# Side-chain requirements of a minibinder against a Colwellia acyl carrier protein

The site examined here, on an acyl carrier protein from Colwellia, poses a problem of mixed chemistry. Its largely helical surface presents phenylalanine, methionine and leucine side chains among hydroxyl groups and charges. A binder has to cover the nonpolar atoms without leaving the polar ones buried and unpaired. Every structure and effect reported here rests on computational prediction rather than measurement.

Target sequence: MLVKQTIINFIQEKTHSNDIDLEMSLFASIKSFDFMMLMLDLEQKFNIALPLEEAFELSTHNICQFITWVEKHAN

Starting binder sequence: SSRERWRRALKRHLEFLVLIAEKLGVDFSDVVELIRAFRRSGGSEEELRELAQKADDFYENTILPAIEREERRERRRRR

Predicted starting complex, target first:
Amino acid sequence: MLVKQTIINFIQEKTHSNDIDLEMSLFASIKSFDFMMLMLDLEQKFNIALPLEEAFELSTHNICQFITWVEKHAN
Amino acid sequence: SSRERWRRALKRHLEFLVLIAEKLGVDFSDVVELIRAFRRSGGSEEELRELAQKADDFYENTILPAIEREERRERRRRR
């Protein structure tokens, strides 16, 4: 829950939108540089490691799948 | 600081671009030059923003199209 909220808040801040579609592609929502900032923020906040090779896999493309992937690493 | 956060994000972004380009077999000599410029950088905000924009441009113009081509190729092999 805290992971999901953190990710959504980041995306809302970067897109200036309160209306986030979890089925939308993460890379369609934010630039790749902002994605790297989000990754660093998550690693620091939750004290976890998020492997870049796994992040590249297509299964982390939509926002919902990305949240699930990060939650897996946070537990 | 905000600048330090930006520097770390940019460093990781450049590493990400090399990783992806290598896996896709895409020429990444432009990214190598960005890494060299990053290492030589005194860390001015303007310089870091310029490097970040160039890294985003490489992703959008080179990496993303290569991913789409690879996805089309995989679908054809599975038919």
């Amino acid at each position: 829950m805290l992971v999901k909220q953190t990710i959504i808040n980041f995306i809302q801040e970067k897109t200036h939108s309160n209306d986030i579609d979890l089925e939308m592609s993460l890379f369609a929502s934010i630039k790749s540089f902002d994605f790297m900032m989000l990754m660093l923020d998550l690693e620091q906040k939750f004290n976890i490691a998020l492997p870049l090779e796994e992040a590249f896999e297509l299964s982390t493309h939509n926002i919902c799948q990305f949240i699930t992937w990060v939650e897996k690493h946070a537990n | 600081s905000s600048r330090e956060r930006w520097r770390r994000a940019l460093k990781r972004h450049l590493e990400f671009l090399v990783l992806i380009a290598e896996k896709l077999g895409v020429d990444f000599s432009d990214v190598v030059e960005l890494i060299r410029a990053f290492r030589r950088s005194g860390g001015s905000e303007e310089e870091l923003r310029e490097l970040a924009q160039k890294a985003d441009d490489f992703y959008e113009n080179t990496i993303l199209p290569a991913i789409e081509r690879e996805e089309r190729r995989e679908r054809r092999r599975r038919r």

The binder is a 79-residue minibinder that meets the target through its first and third helices. Each variant makes a single edit to the template, meaning the best design so far, and is compared with it. Residue numbers refer to the binder unless assigned to the target.

## 1. Arg8 to Lys

Arg8, in the first helix, only grazes Leu40 and Gln44 of the target. The edit is predicted to be tolerated, with no gain, and the template stands. Lysine keeps both the positive charge and the marginal contacts, so the interface has little to distinguish the two.

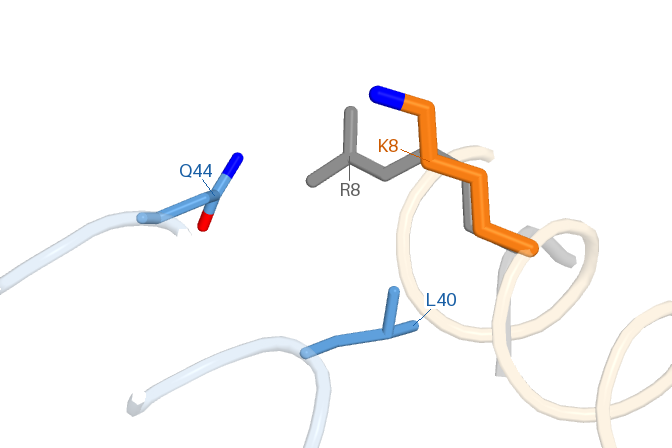
Arg8 to Lys beside target Leu40 and Gln44, with the old side chain in gray, the new one in orange and target residues in blue. The close-ups each come from a single predicted structure, whose polar contacts are dashed; only those that persist from model to model count as bonds in the text.

## 2. His13 to Gln

In the first helix, His13 hydrogen bonds to target Ser32 and lies against the target's Ser32, Phe33 and Met36. Glutamine is favored by the calculation and enters the template. It retains the hydrogen bond and the packing with Phe33 and Met36, although binder Lys23 loses its salt bridge to target Glu53. A flexible amide may satisfy the serine more easily than a rigid ring does.

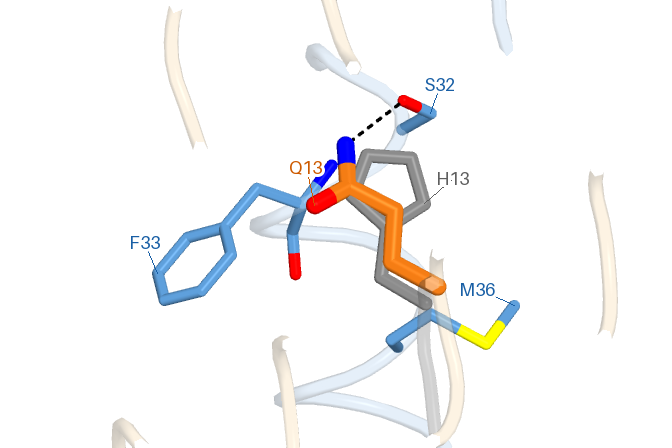
His13 to Gln, with target Ser32, Phe33 and Met36.

## 3. Glu71 to Phe

Glu71, in the third helix, rests against target Thr60. The variant scores level with the template and is not kept. Phenylalanine finds no lasting partner, which suggests that the original contact contributes little.

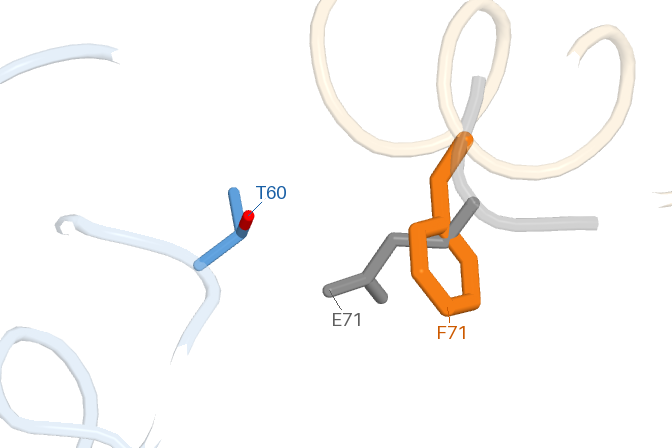
Glu71 to Phe, shown with target Thr60.

## 4. Gln13 to Phe

Gln13 hydrogen bonds to target Ser32 while touching target Phe33 and Met36. With phenylalanine, predicted affinity decreases, so glutamine stays. The ring contacts all of these residues and target Phe56, but cannot supply the hydrogen bond. Lys23 regains its salt bridge, while Phe16 loses contact with target Phe27 and Phe35, and Leu19 with target Glu53. The likely cost is an unpaired serine together with disturbed packing nearby.

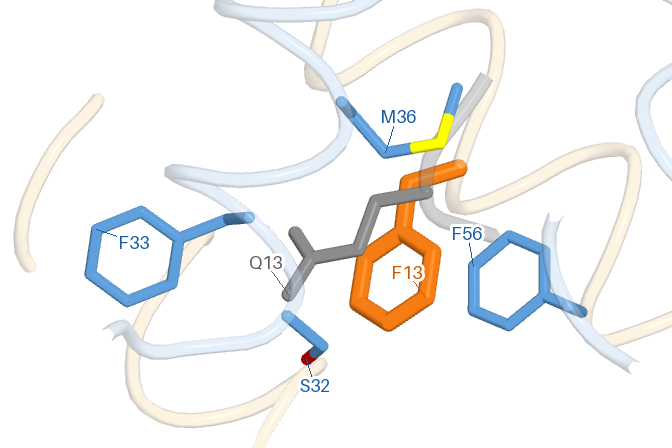
Gln13 to Phe among target Ser32, Phe33, Met36 and Phe56.

## 5. Arg78 to Asn

Arg78 lies at the end of the third helix and has no persistent contact with the target. The calculation is indifferent to this edit, and the template is unchanged. Asparagine likewise stays clear of the interface.

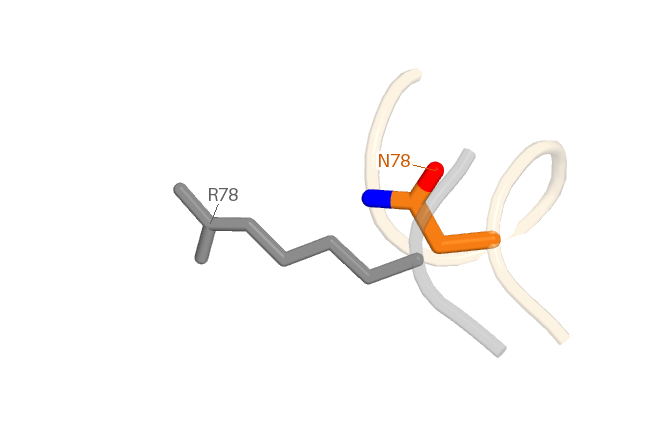
Arg78 to Asn, with no target residue near enough to draw.

## 6. Ile20 to Ala

Ile20, in the first helix, sits against target Phe56. Alanine is predicted to be strongly advantageous and is carried forward. It still touches Phe56, which now also contacts binder Leu19 and Ile67, while Phe16 gives up target Phe35. The branched isoleucine probably crowds the ring, whereas a methyl group lets it settle among the surrounding binder side chains.

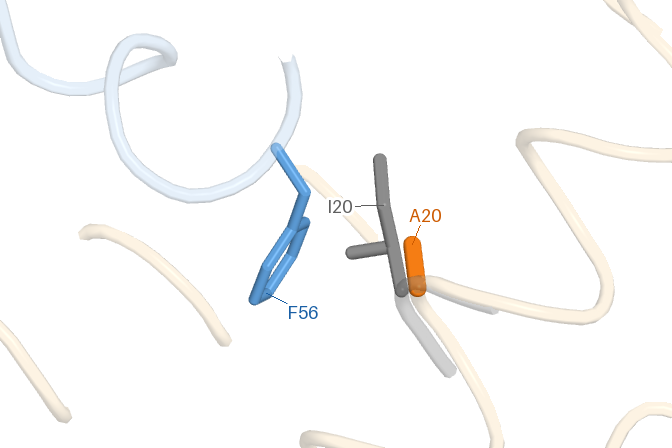
Ile20 to Ala against target Phe56.

## 7. Leu34 to Ile

Leu34 belongs to the second helix and does not consistently reach the target. Predicted affinity is essentially unchanged, and leucine remains. Isoleucine makes no regular contact either, as expected for an exchange of isomers away from the interface.

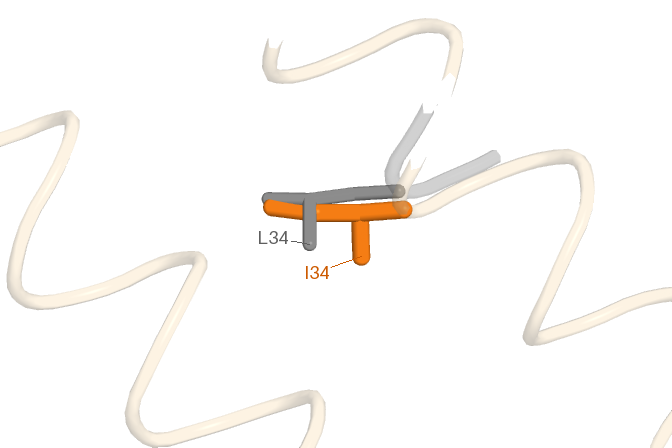
Leu34 to Ile, too far from the target for any of its residues to be drawn.

## 8. Ile67 to Tyr

From the third helix, Ile67 contacts target Phe56 and Thr60. This variant scores below the template and is discarded. Tyrosine stays against Thr60 and forms a hydrogen bond with it, but leaves Phe56. The new polar bond apparently fails to repay the loss of nonpolar cover on the ring.

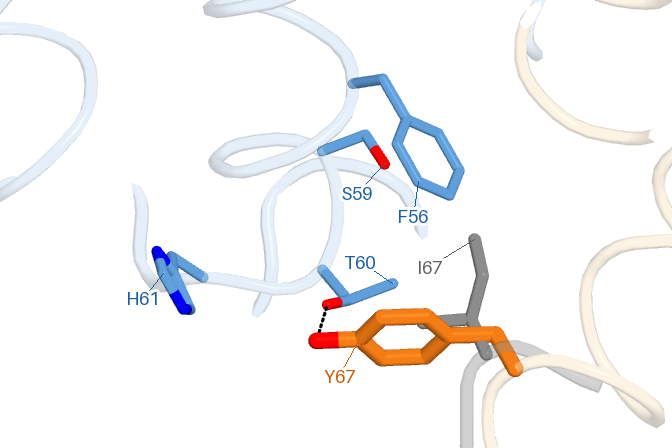
Ile67 to Tyr, with target Phe56, Ser59, Thr60 and His61.

## 9. Glu71 to Leu

Glu71 again starts in contact with target Thr60. Leucine is predicted to be neutral and is not adopted. It preserves the contact, so making this side chain nonpolar seems to offer nothing extra.

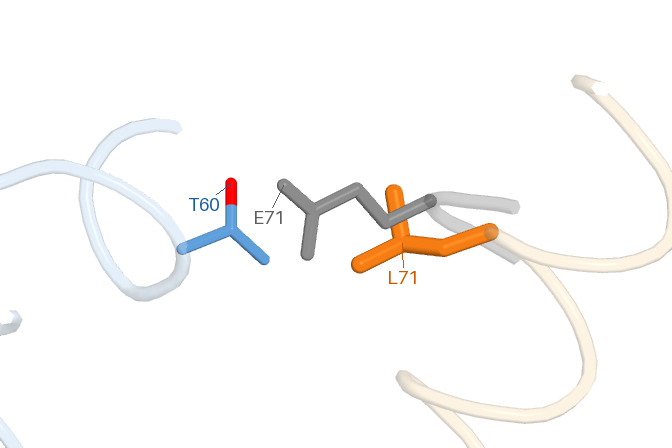
Glu71 to Leu next to target Thr60.

## 10. Tyr59 to His

Tyr59, in the third helix, lies against target Phe27 and Ser32. Predicted affinity increases with histidine, and this variant becomes the template. Histidine keeps the same partners and binder Leu64 now reaches Phe27, although Arg5 and Trp6 lose contact with target Met37. A smaller polar ring may suit the serine while allowing the third helix a closer approach.

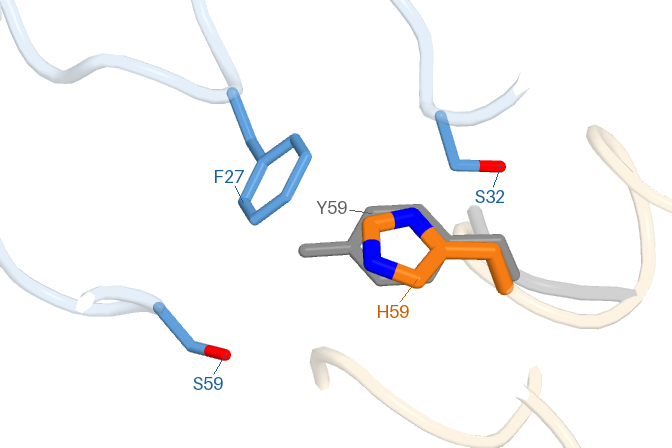
Tyr59 to His, with target Phe27, Ser32 and Ser59.

## 11. Arg12 to Leu

Arg12, in the first helix, forms a salt bridge with target Glu43 and touches target Met36 and Leu52. The edit is tolerated in the calculation, without advantage, so arginine is retained. Leucine loses the bridge, keeps the nonpolar contacts and adds target Leu40. Arg5 and Trp6 also regain target Met37, and Ala9 meets target Met36. The added packing plausibly offsets the lost charge pair.

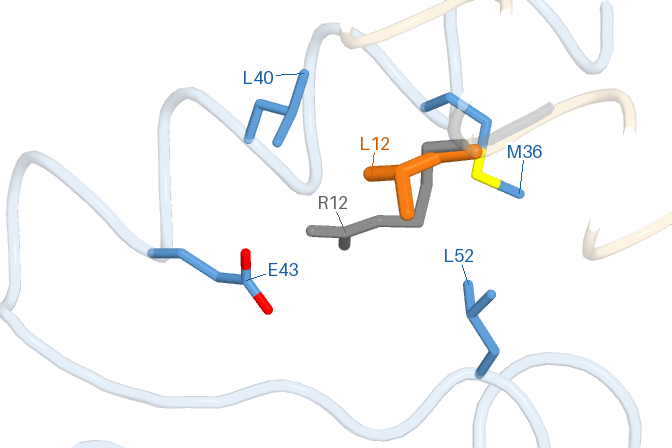
Arg12 to Leu among target Met36, Leu40, Glu43 and Leu52.

## 12. Leu24 to Val

Leu24, in the first helix, borders target Phe56. The variant scores about the same as the template, which is kept. Valine still reaches the ring, and Ala9 gains target Met36. Either aliphatic side chain appears adequate here.

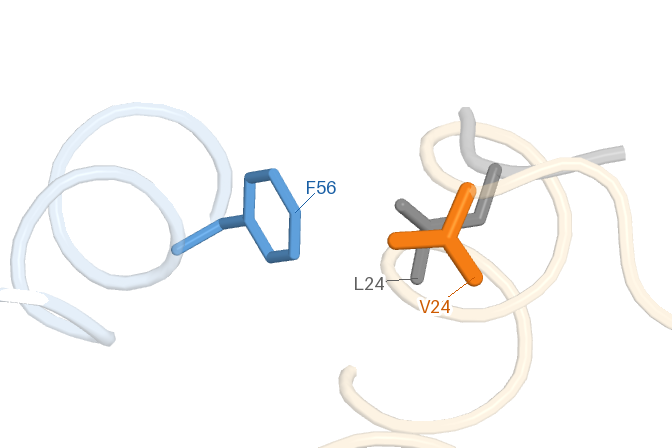
Leu24 to Val beside target Phe56.

## 13. His59 to Leu

His59 contacts Phe27 and Ser32 of the target. Leucine is disfavored by the calculation, and histidine stays. The partners are the same, and Arg5 and Ala9 even gain target Met37 and Met36 respectively, so contacts alone do not explain the result. Taken with tyrosine, it suggests a preference for a ring that is both compact and polar.

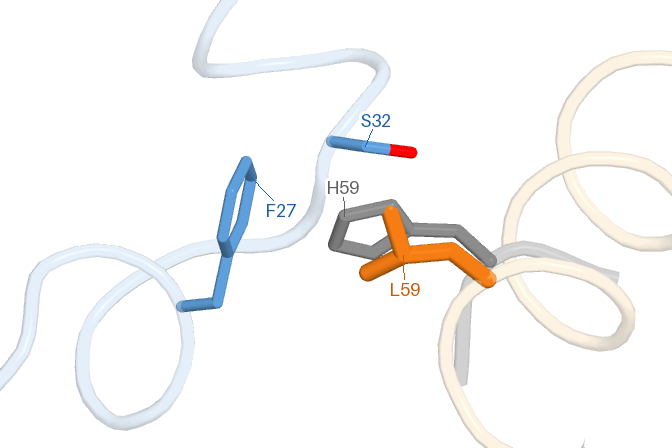
His59 to Leu, with target Phe27 and Ser32.

## 14. Glu71 to Ala

The template still has Glu71 against target Thr60. Alanine leaves predicted affinity much as it was and is not carried forward. The contact disappears, reinforcing the inference that it is dispensable.

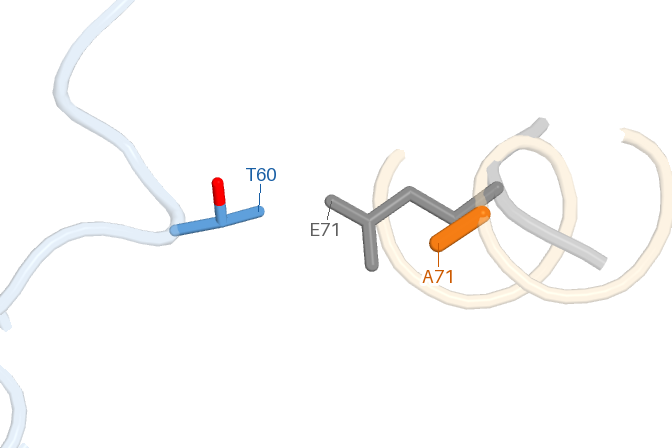
Glu71 to Ala near target Thr60.

## 15. Arg5 to Gly

Near the start of the first helix, Arg5 forms a salt bridge with target Asp41. Glycine is predicted to be tolerated but no better, and the template holds. It only brushes target Met37 and Leu40, while Trp6 gains Met37 and Ala9 gains target Met36. The bridge may be worth little, or these neighbors may compensate for it.

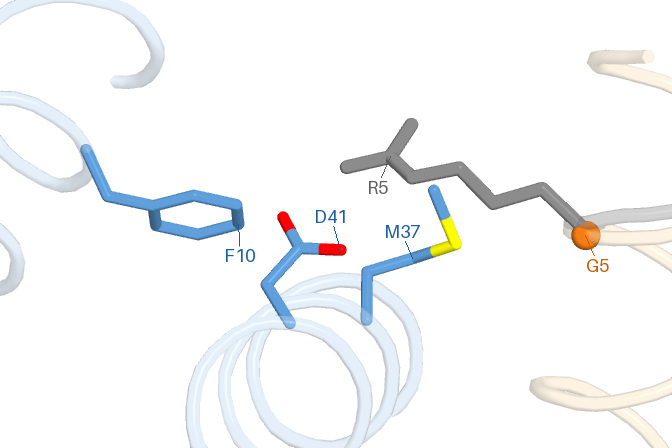
Arg5 to Gly, with target Phe10, Met37 and Asp41.

## 16. Glu60 to Tyr

Glu60, in the third helix, pairs with Lys31 in a target loop. The edit is predicted to be damaging and is dropped. Tyrosine makes no stable contact with the target, though Arg5 gains target Met37. Losing the salt bridge with nothing in its place is the probable cause.

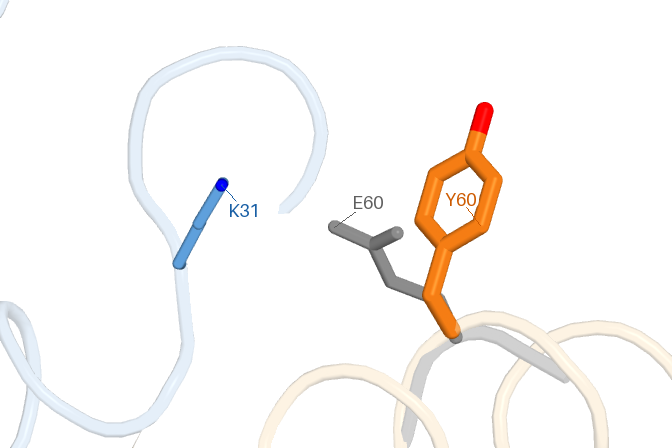
Glu60 to Tyr beside target Lys31.

## 17. Arg5 to Trp

Arg5 remains paired with target Asp41. The calculation neither favors nor disfavors tryptophan, so arginine is kept. The indole lies against the target's Met37, Leu40 and Asp41, without a salt bridge. Since glycine fares similarly, the position seems insensitive to both size and charge.

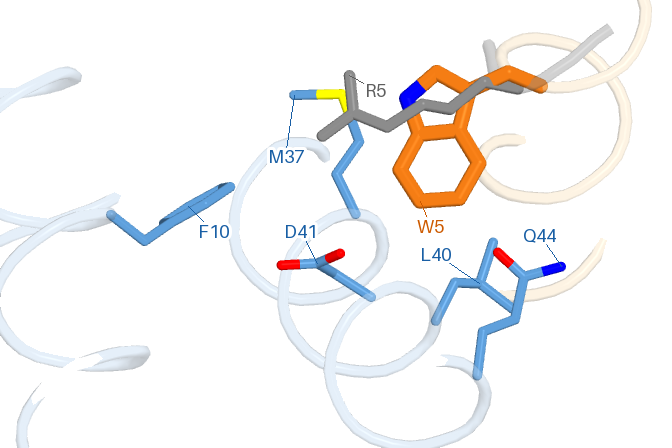
Arg5 to Trp, with target Phe10, Met37, Leu40, Asp41 and Gln44.

## 18. Leu10 to Ile

Leu10, in the first helix, makes only glancing contact with target Phe33. The variant scores on a par with the template and is not adopted. Isoleucine meets Phe33 more fully and Glu60 adds packing against target Lys31, but these adjustments are apparently too small to matter.

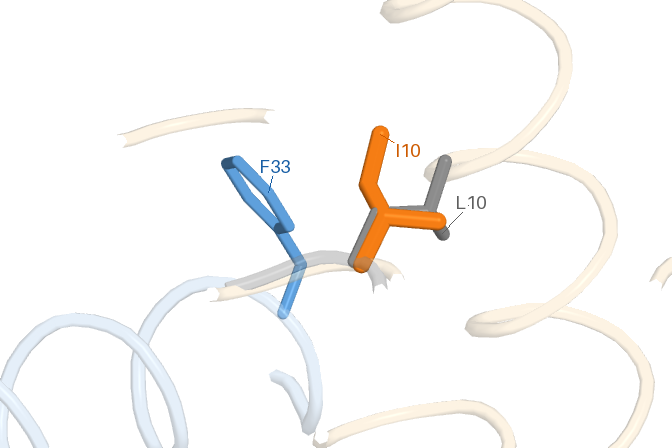
Leu10 to Ile next to target Phe33.

## The resulting design and the demands of the site

The best design carries His13 to Gln, Ile20 to Ala and Tyr59 to His. It scores far above the starting binder, and its interface is predicted with confidence.

Final binder sequence: SSRERWRRALKRQLEFLVLAAEKLGVDFSDVVELIRAFRRSGGSEEELRELAQKADDFHENTILPAIEREERRERRRRR

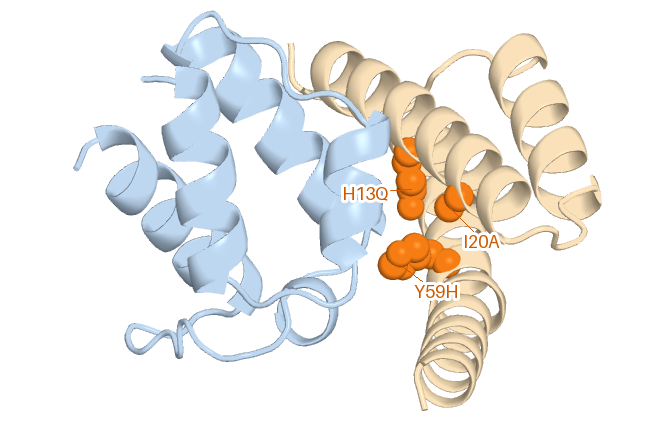
The whole final complex, with the target in pale blue, the binder in pale orange and the side chains that differ from the start as orange spheres.

The predictions favor nonpolar cover for the target's aromatic residues, with room left for their rings. Target Phe56 is surrounded by binder Phe16, Leu19, Ala20, Lys23, Leu24 and Ile67. It appears to want a small residue at position 20 and an aliphatic one at 67, and accepts leucine or valine at 24. Phe16, which is never edited, also contacts the target's Phe27, Met36, Leu52 and Ala55. Binder Trp6, Ala9 and Ala52 cover target Phe33.

Around target Ser32 and Lys31, the predictions favor polar partners: a flexible hydrogen-bonding residue at binder position 13, a compact polar ring at 59 and an acid at 60. Binder Asp56, also unedited, hydrogen bonds to Ser32 and the adjoining backbone. Positions 5, 8, 12 and 71 accept the replacements tried, even at the expense of salt bridges to target Asp41 or Glu43.

The features to avoid, according to the calculation, are excess bulk at position 20, tyrosine at 60 or 67, and purely hydrophobic side chains at 13 or 59, where they would face the target's serine.